# Fitting a minibinder to a bacterial F-box domain-containing protein

A surface that mixes nonpolar side chains with charged ones poses a chemical problem: covering the first releases water favorably, while burying the second is costly unless they find partners. The target here, a bacterial F-box domain-containing protein, presents such a site, mostly on helices, to a 65-residue minibinder.

Target sequence: MAREHTGTNRERSEYYGALQDIVDALFAQYGDMDPTIAEAIGAKVRRLDVVVAAEAADLPEELYRIVTLLPPGDYTRARLCTQLNSAIAGHAWGQVYGTVE

Starting binder: PPLTLQQRMRREFRRQLKPIVRAVRERLRRAGLTSAEAQRAGVLEIIALGRTLVDNVRRVALANQ

Modelled complex:
């Protein structure tokens, strides 16, 4: 198991931030909206949309896999980020790939 | 063990989506559209096109066992 201490920037993948770019692209149609307002108007994406965005980003296979393991359903930005960050944390990838918001 | 239907559909979906991604990216490149906003619009276009693939992907995955 990898250690749980802070690594250096040298451990950062060239794909650091790729998931954040995907989240930003998925929700770009809604603009920079207050999360409470976004939730109230039903600003969501489908699981399929997330998978397509991941394909379009040419993610490394291990990152693509966490996207394919998302449960079926529609995702607010907050729910999507929670699910992705949970998988990132479970793999200790915070320093390698970053988290999303 | 043999791939499930869902696994075969996912593999086929990736196969059919790749040329679409390449085509959209090439069109943006040739048009000189390199801004972050243009790239995000390209992703949204790819998503819309990917949604149209689902029925054909299922058909091909069933045919290929």
């Amino acid at each position: 198991m990898a250690r749980e201490h802070t690594g250096t920037n040298r451990e950062r993948s060239e794909y650091y931030g790729a998931l954040q770019d995907i989240v930003d692209a998925l929700f770009a149609q809604y603009g920079d909206m207050d999360p409470t307002i976004a939730e109230a108007i039903g600003a969501k994406v489908r699981r399929l949309d997330v998978v397509v965005a991941a394909e379009a980003a040419d993610l490394p296979e291990e990152l693509y896999r966490i996207v394919t393991l998302l449960p079926p359903g529609d995702y607010t930005r907050a729910r999507l980020c929670t699910q992705l960050n949970s998988a990132i944390a479970g793999h200790a990838w915070g320093q390698v790939y970053g988290t999303v918001e | 063990p043999p791939l499930t239907l869902q696994q075969r559909m996912r593999r086929e979906f990736r196969r059919q989506l790749k040329p679409i991604v390449r085509a959209v990216r090439e069109r943006l490149r040739r048009a000189g559209l390199t801004s972050a906003e243009a790239q995000r619009a390209g992703v949204l276009e790819i998503i819309a096109l990917g949604r149209t693939l689902v029925d054909n992907v299922r058909r091909v995955a069933l045919a290929n066992q």

All structures and binding changes here are computed predictions, not measurements.

At the start, binder helix 1 lays F13, L17 and V21 along target L48, V52 and A56, while its R14 pairs with target E55 and E61. Helix 2 contributes R40, V43, I46, I47 and R51. Each trial alters the parent, meaning the best design so far. Residues belong to the binder unless marked as the target's.

## The end near target A25 and A56

In trial 1, with R to K at position 25 and R to Q at position 40 in place, the binder is predicted to bind far better. K25 keeps the arginine's hydrogen bond to the backbone of target A56 and adds a salt bridge to target D58, in a loop. Q40 rests against target A25 and A28, as R40 did. The added charge pair may help, but the effects of the two replacements cannot be separated. Both are carried forward.

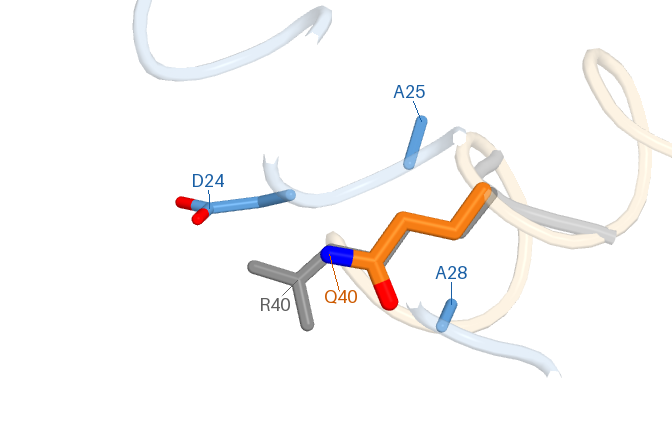
R to Q at position 40 beside target D24, A25 and A28, with the old side chain gray, the new one orange and target residues blue. These views use one predicted model apiece and draw its polar contacts as dashes; a bond that most other predictions lack is treated as absent in the text.

Were the binder to take on V to L at position 43, as in trial 2, the expected result would be improved binding. Both side chains meet target A25 and A53, but the longer leucine may fill the space beside these small alanines better. Elsewhere, Q40 gains a hydrogen bond to the backbone of target A25, and R51 settles against target R46. L43 joins the parent.

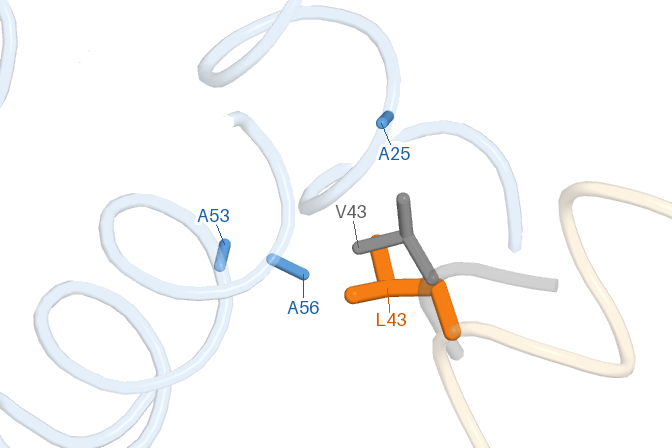
V to L at position 43, with target A25, A53 and A56.

Introduced into the parent in trial 3, R to E at position 14 and L to F at position 43 produce a large loss in predicted binding. The variant cannot be placed reliably on the target. Glutamate would face target E55 and E61, the arginine's acidic partners, and phenylalanine might crowd the target alanines, so either could be responsible. Neither is kept.

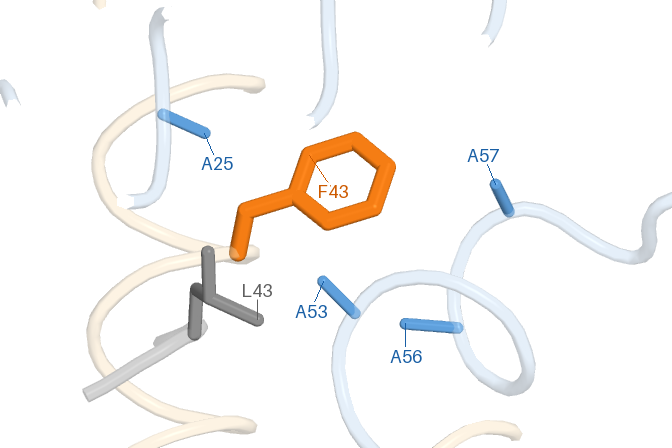
L to F at position 43, with target A25, A53, A56 and A57.

## Along the two binder helices

Per the model, F to T at position 13, in trial 4, probably lowers affinity. The phenylalanine ring covers target L48 and V52, whereas threonine makes no lasting contact. V54 now leans on target L48, but this apparently cannot make up for the lost nonpolar surface. The parent keeps F13.

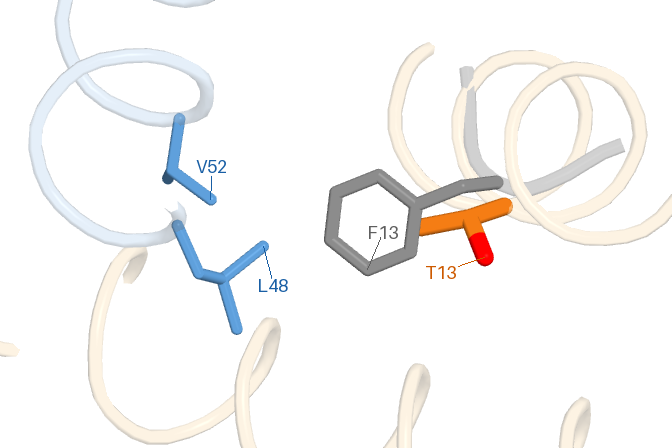
F to T at position 13, with target L48 and V52.

With R to P at position 51 in place, the binder of trial 5 is expected to bind far worse. The arginine lies against target R46 and forms a salt bridge with target D49; the variant has no dependable modelled position. Proline removes the charge and, lacking a backbone amide hydrogen, may also distort helix 2. It is set aside.

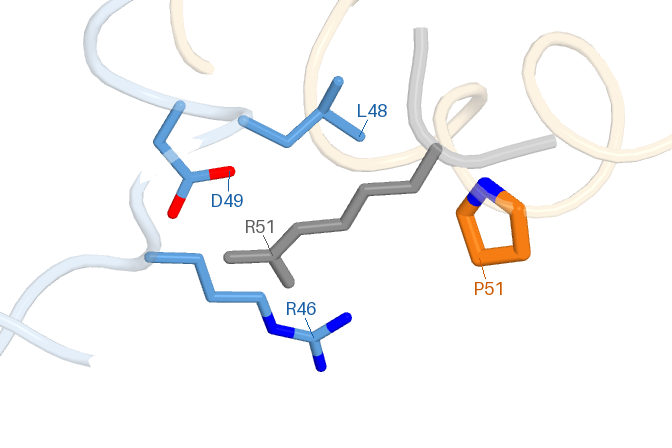
R to P at position 51, laid onto the parent's pose, with target R46, L48 and D49.

Were the binder to take on Q to E at position 7 and P to R at position 19, as in trial 6, predicted binding would be about the same. Neither helix 1 position touches the target steadily, before or after. R10 no longer sits near the like charge of target R47, but no clear benefit follows, and the parent is unchanged.

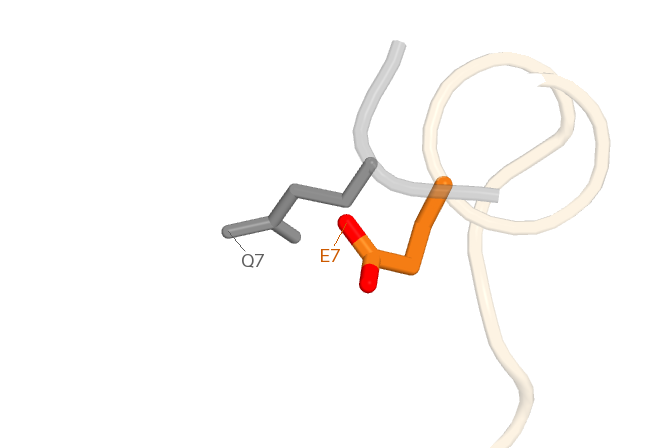
Q to E at position 7, with no target residue near enough to draw.

Introduced in trial 7, R to A at position 14 and I to V at position 46 produce a large computed loss in binding. Alanine only brushes target E55, giving up the salt bridges to target E55 and E61 and the packing against target Y64. Valine scarcely reaches target V52, where the parent's I46 rests, and Q40 loses its hydrogen bond. Both shortenings plausibly contribute, and neither is retained.

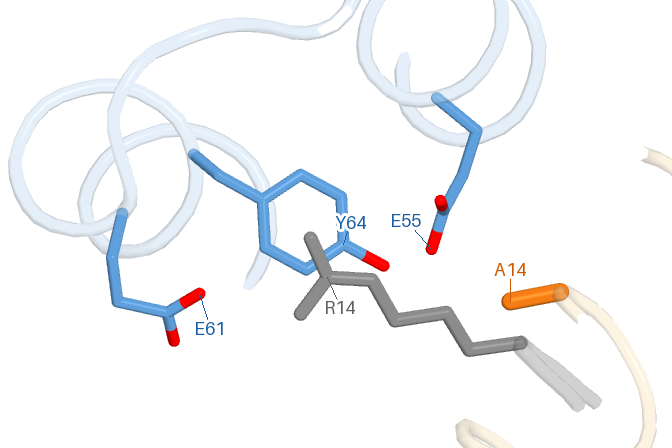
R to A at position 14, with target E55, E61 and Y64.

Per the model, L to V at position 17 with R to H at position 51, in trial 8, probably lowers affinity sharply. No trustworthy complex emerges. Valine may fall short of target V52 and E55, which leucine contacts, and histidine, shorter than arginine and mostly neutral, is a doubtful partner for target D49. The parent stands.

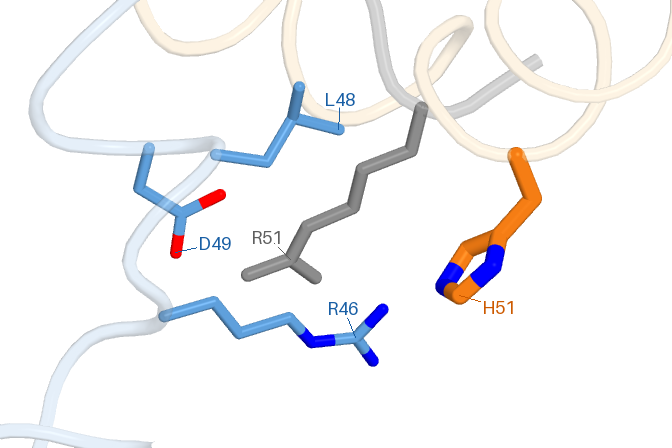
R to H at position 51, laid onto the parent's pose, with target R46, L48 and D49.

## Helix 2 beside target L48 and D49

With I to R at position 47 in place, the binder of trial 9 is predicted to bind far worse. Like isoleucine, the arginine lies against target D49 and V52, and it even adds a salt bridge to that aspartate. K25 gains packing against target A56, while R51 loses its packing against target R46. These contacts do not readily explain so large a loss; perhaps burying a charge here costs more than the bridge repays. I47 stays.

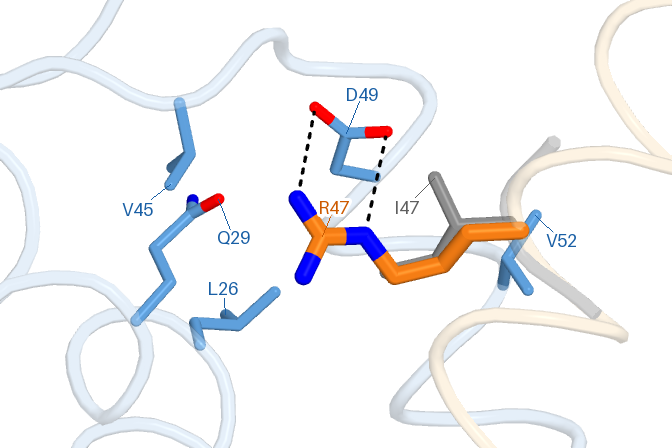
I to R at position 47, with target L26, Q29, V45, D49 and V52.

Were the binder to take on V to A at position 54, as in trial 10, the modelled result would be better binding. Valine only grazes target L48, yet alanine sits against it, and R51 now does too. The smaller side chain may let helix 2 seat more closely, and alanine also favors helical structure. A54 is carried forward.

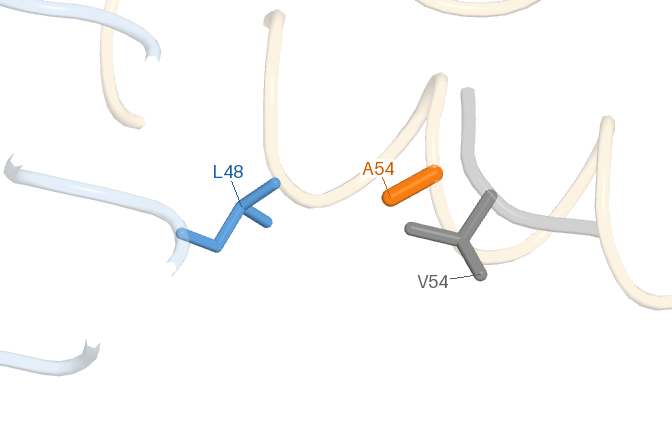
V to A at position 54, with target L48.

## Target V52 and the surrounding charges

Introduced into this parent in trial 11, R to Y at position 14 and L to I at position 17 produce a steep loss in predicted binding. Tyrosine forfeits the salt bridges and merely skims target Y64. Isoleucine, branched nearer the backbone than leucine, holds no steady contact. I46 shifts to target A56, and both it and I47 leave target V52, suggesting that the disturbance spreads to helix 2. Both replacements are dropped.

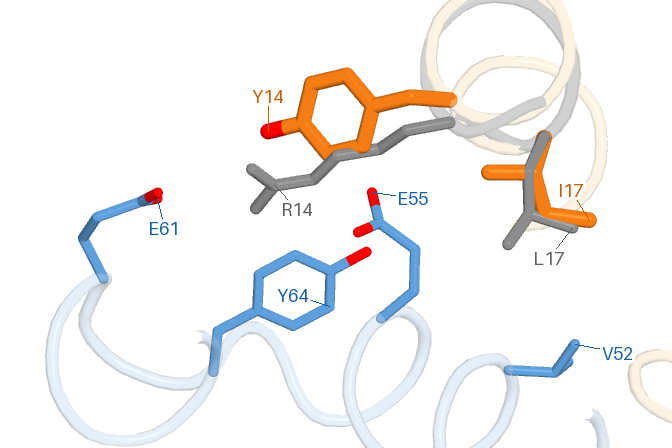
R to Y at position 14 and L to I at position 17, with target V52, E55, E61 and Y64.

Per the model, K to R at position 25 with R to E at position 51, in trial 12, probably reduces affinity greatly. R25 preserves the lysine's links to target A56 and D58. E51 pairs with target R46, but loses the bridge to target D49 and the packing against target R46 and L48; the Q40 hydrogen bond also disappears. The contacts point toward position 51, although the trial does not isolate it. The parent is retained.

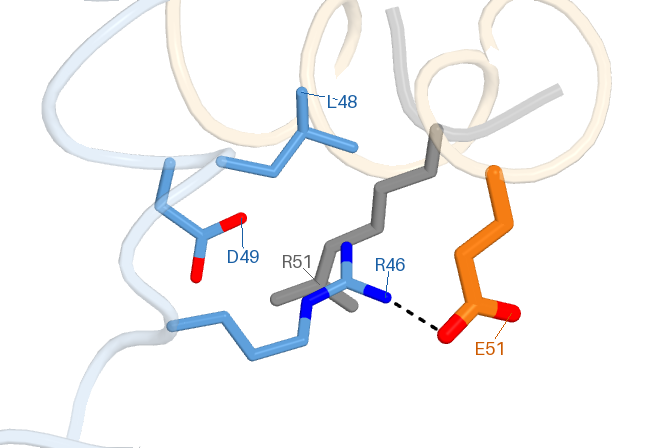
R to E at position 51, with target R46, L48 and D49.

With L to R at position 17 and R to N at position 51 in place, the binder of trial 13 is expected to bind far worse. Its placement is uncertain, so new contacts cannot be read. Arginine would bring charge against nonpolar target V52, while neutral asparagine cannot form a salt bridge with target D49. Neither is adopted.

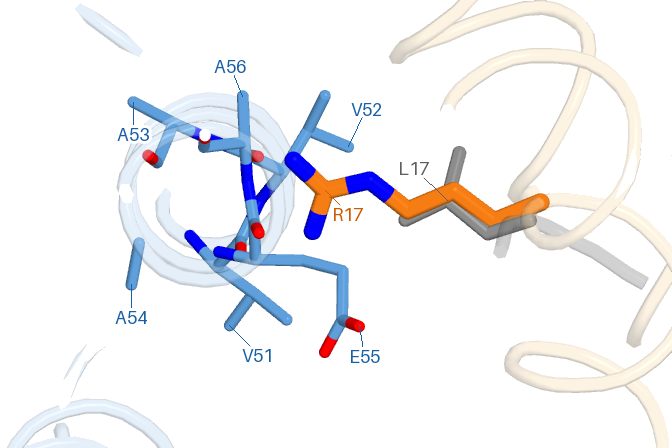
L to R at position 17, laid onto the parent's pose, with target V51, V52, A53, A54, E55 and A56.

Were the binder to take on L to S at position 17 alone, as in trial 14, the result would be a large predicted loss of binding. Again no reliable arrangement is found. Small, polar serine presumably cannot reproduce the fit of leucine against target V52 and E55. This trial isolates position 17, and L17 remains.

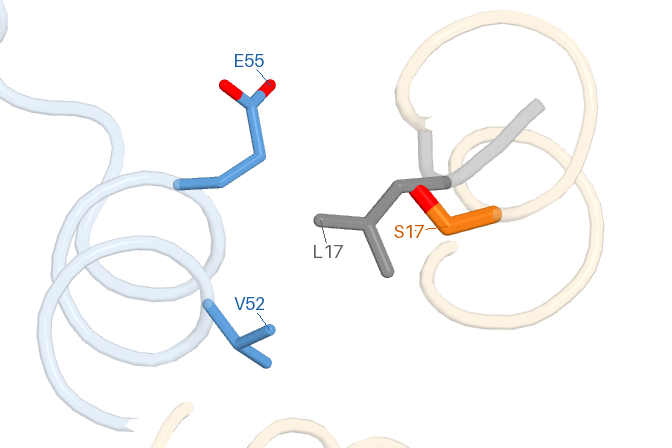
L to S at position 17, laid onto the parent's pose, with target V52 and E55.

Introduced alone in trial 15, R to L at position 14 produces a large computed loss in binding. Leucine makes only glancing contact with target V51 and Y64 and cannot pair with the target glutamates. I46 and I47 slip off target V52, and R51 off target L48. The arginine's reach and charge thus appear to help position the whole binder, and it is kept.

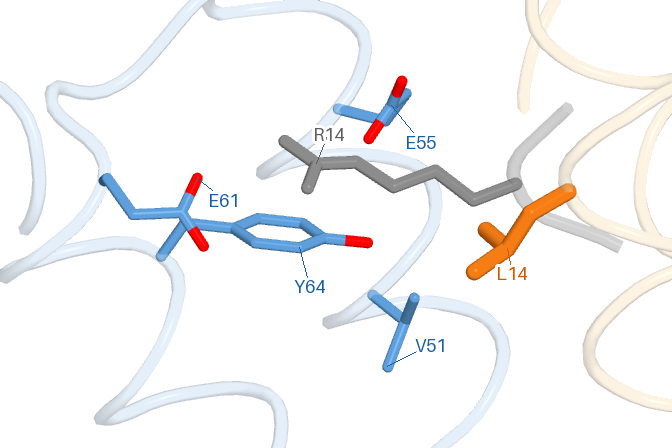
R to L at position 14, with target V51, E55, E61 and Y64.

Per the model, I to D at position 47, in trial 16, probably weakens affinity severely. The complex is too uncertain to inspect, but aspartate would put negative charge beside target D49 and remove nonpolar cover from target V52. Since arginine also fares poorly, this position seems to need a hydrophobic side chain. The parent keeps isoleucine.

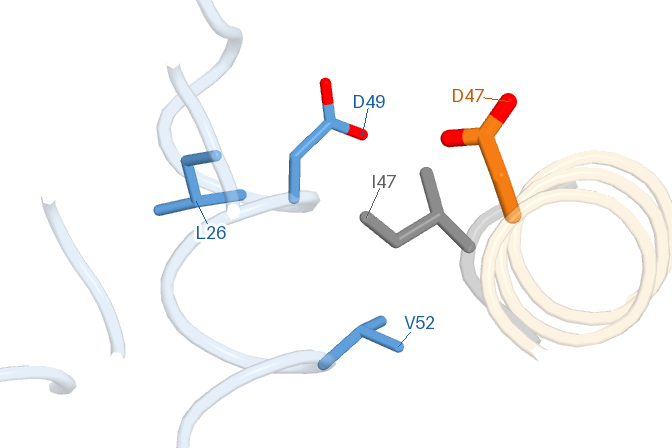
I to D at position 47, laid onto the parent's pose, with target L26, D49 and V52.

With K to I at position 25 in place, the binder of trial 17 is predicted to bind far worse. Isoleucine loses both the hydrogen bond to the backbone of target A56 and the bridge to target D58. Q40 also loses its hydrogen bond and I46 its contact with target V52, suggesting that a long, positive side chain steadies this end of the interface. K25 stays.

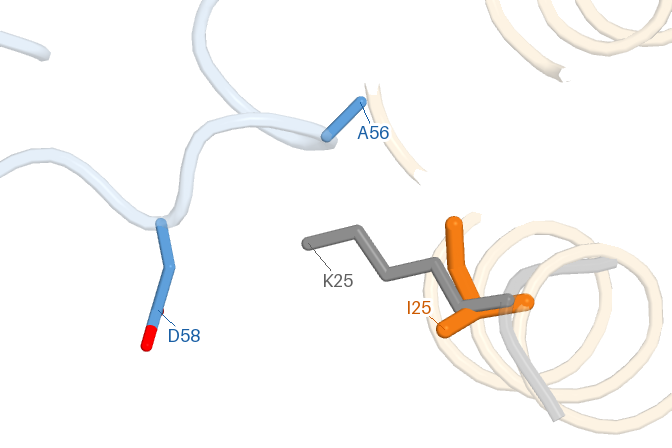
K to I at position 25, with target A56 and D58.

## The interface as a whole

The best design is that of trial 10, carrying K25, Q40, L43 and A54. It is predicted to bind far better than the start, and its interface is modelled with confidence.

Final binder: PPLTLQQRMRREFRRQLKPIVRAVKERLRRAGLTSAEAQQAGLLEIIALGRTLADNVRRVALANQ

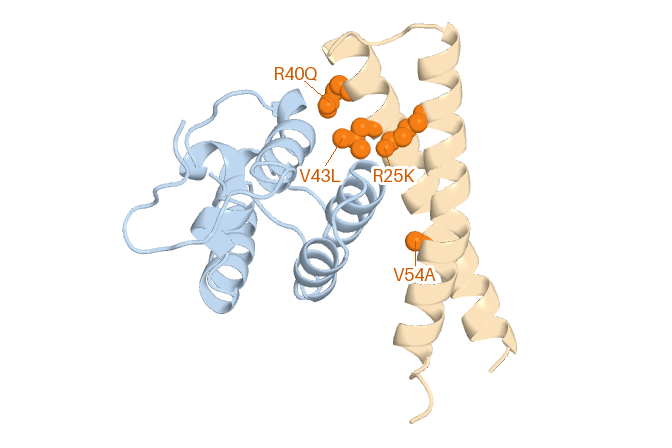
The final complex, with the target pale blue, the binder pale orange and side chains that differ from the start as orange spheres.

The predictions favor a nonpolar center, with F13, L17 and I47 gathered around target V52 and supported by I46. On helix 2, they prefer leucine to valine at position 43, against the target alanines, and alanine to valine at position 54, against target L48.

Around this center they favor long, positive side chains: R14 for target E55 and E61, K25 for target D58, and R51 for target D49, despite the like charge of target R46 nearby. K18 also pairs with target E55 in the final design but is untested, and Q40 is never assessed alone. The replacements to avoid, by these predictions, are small polar residues at positions 13 and 17, either charge at 47, nonpolar substitutes at 14 and 25, and proline at 51.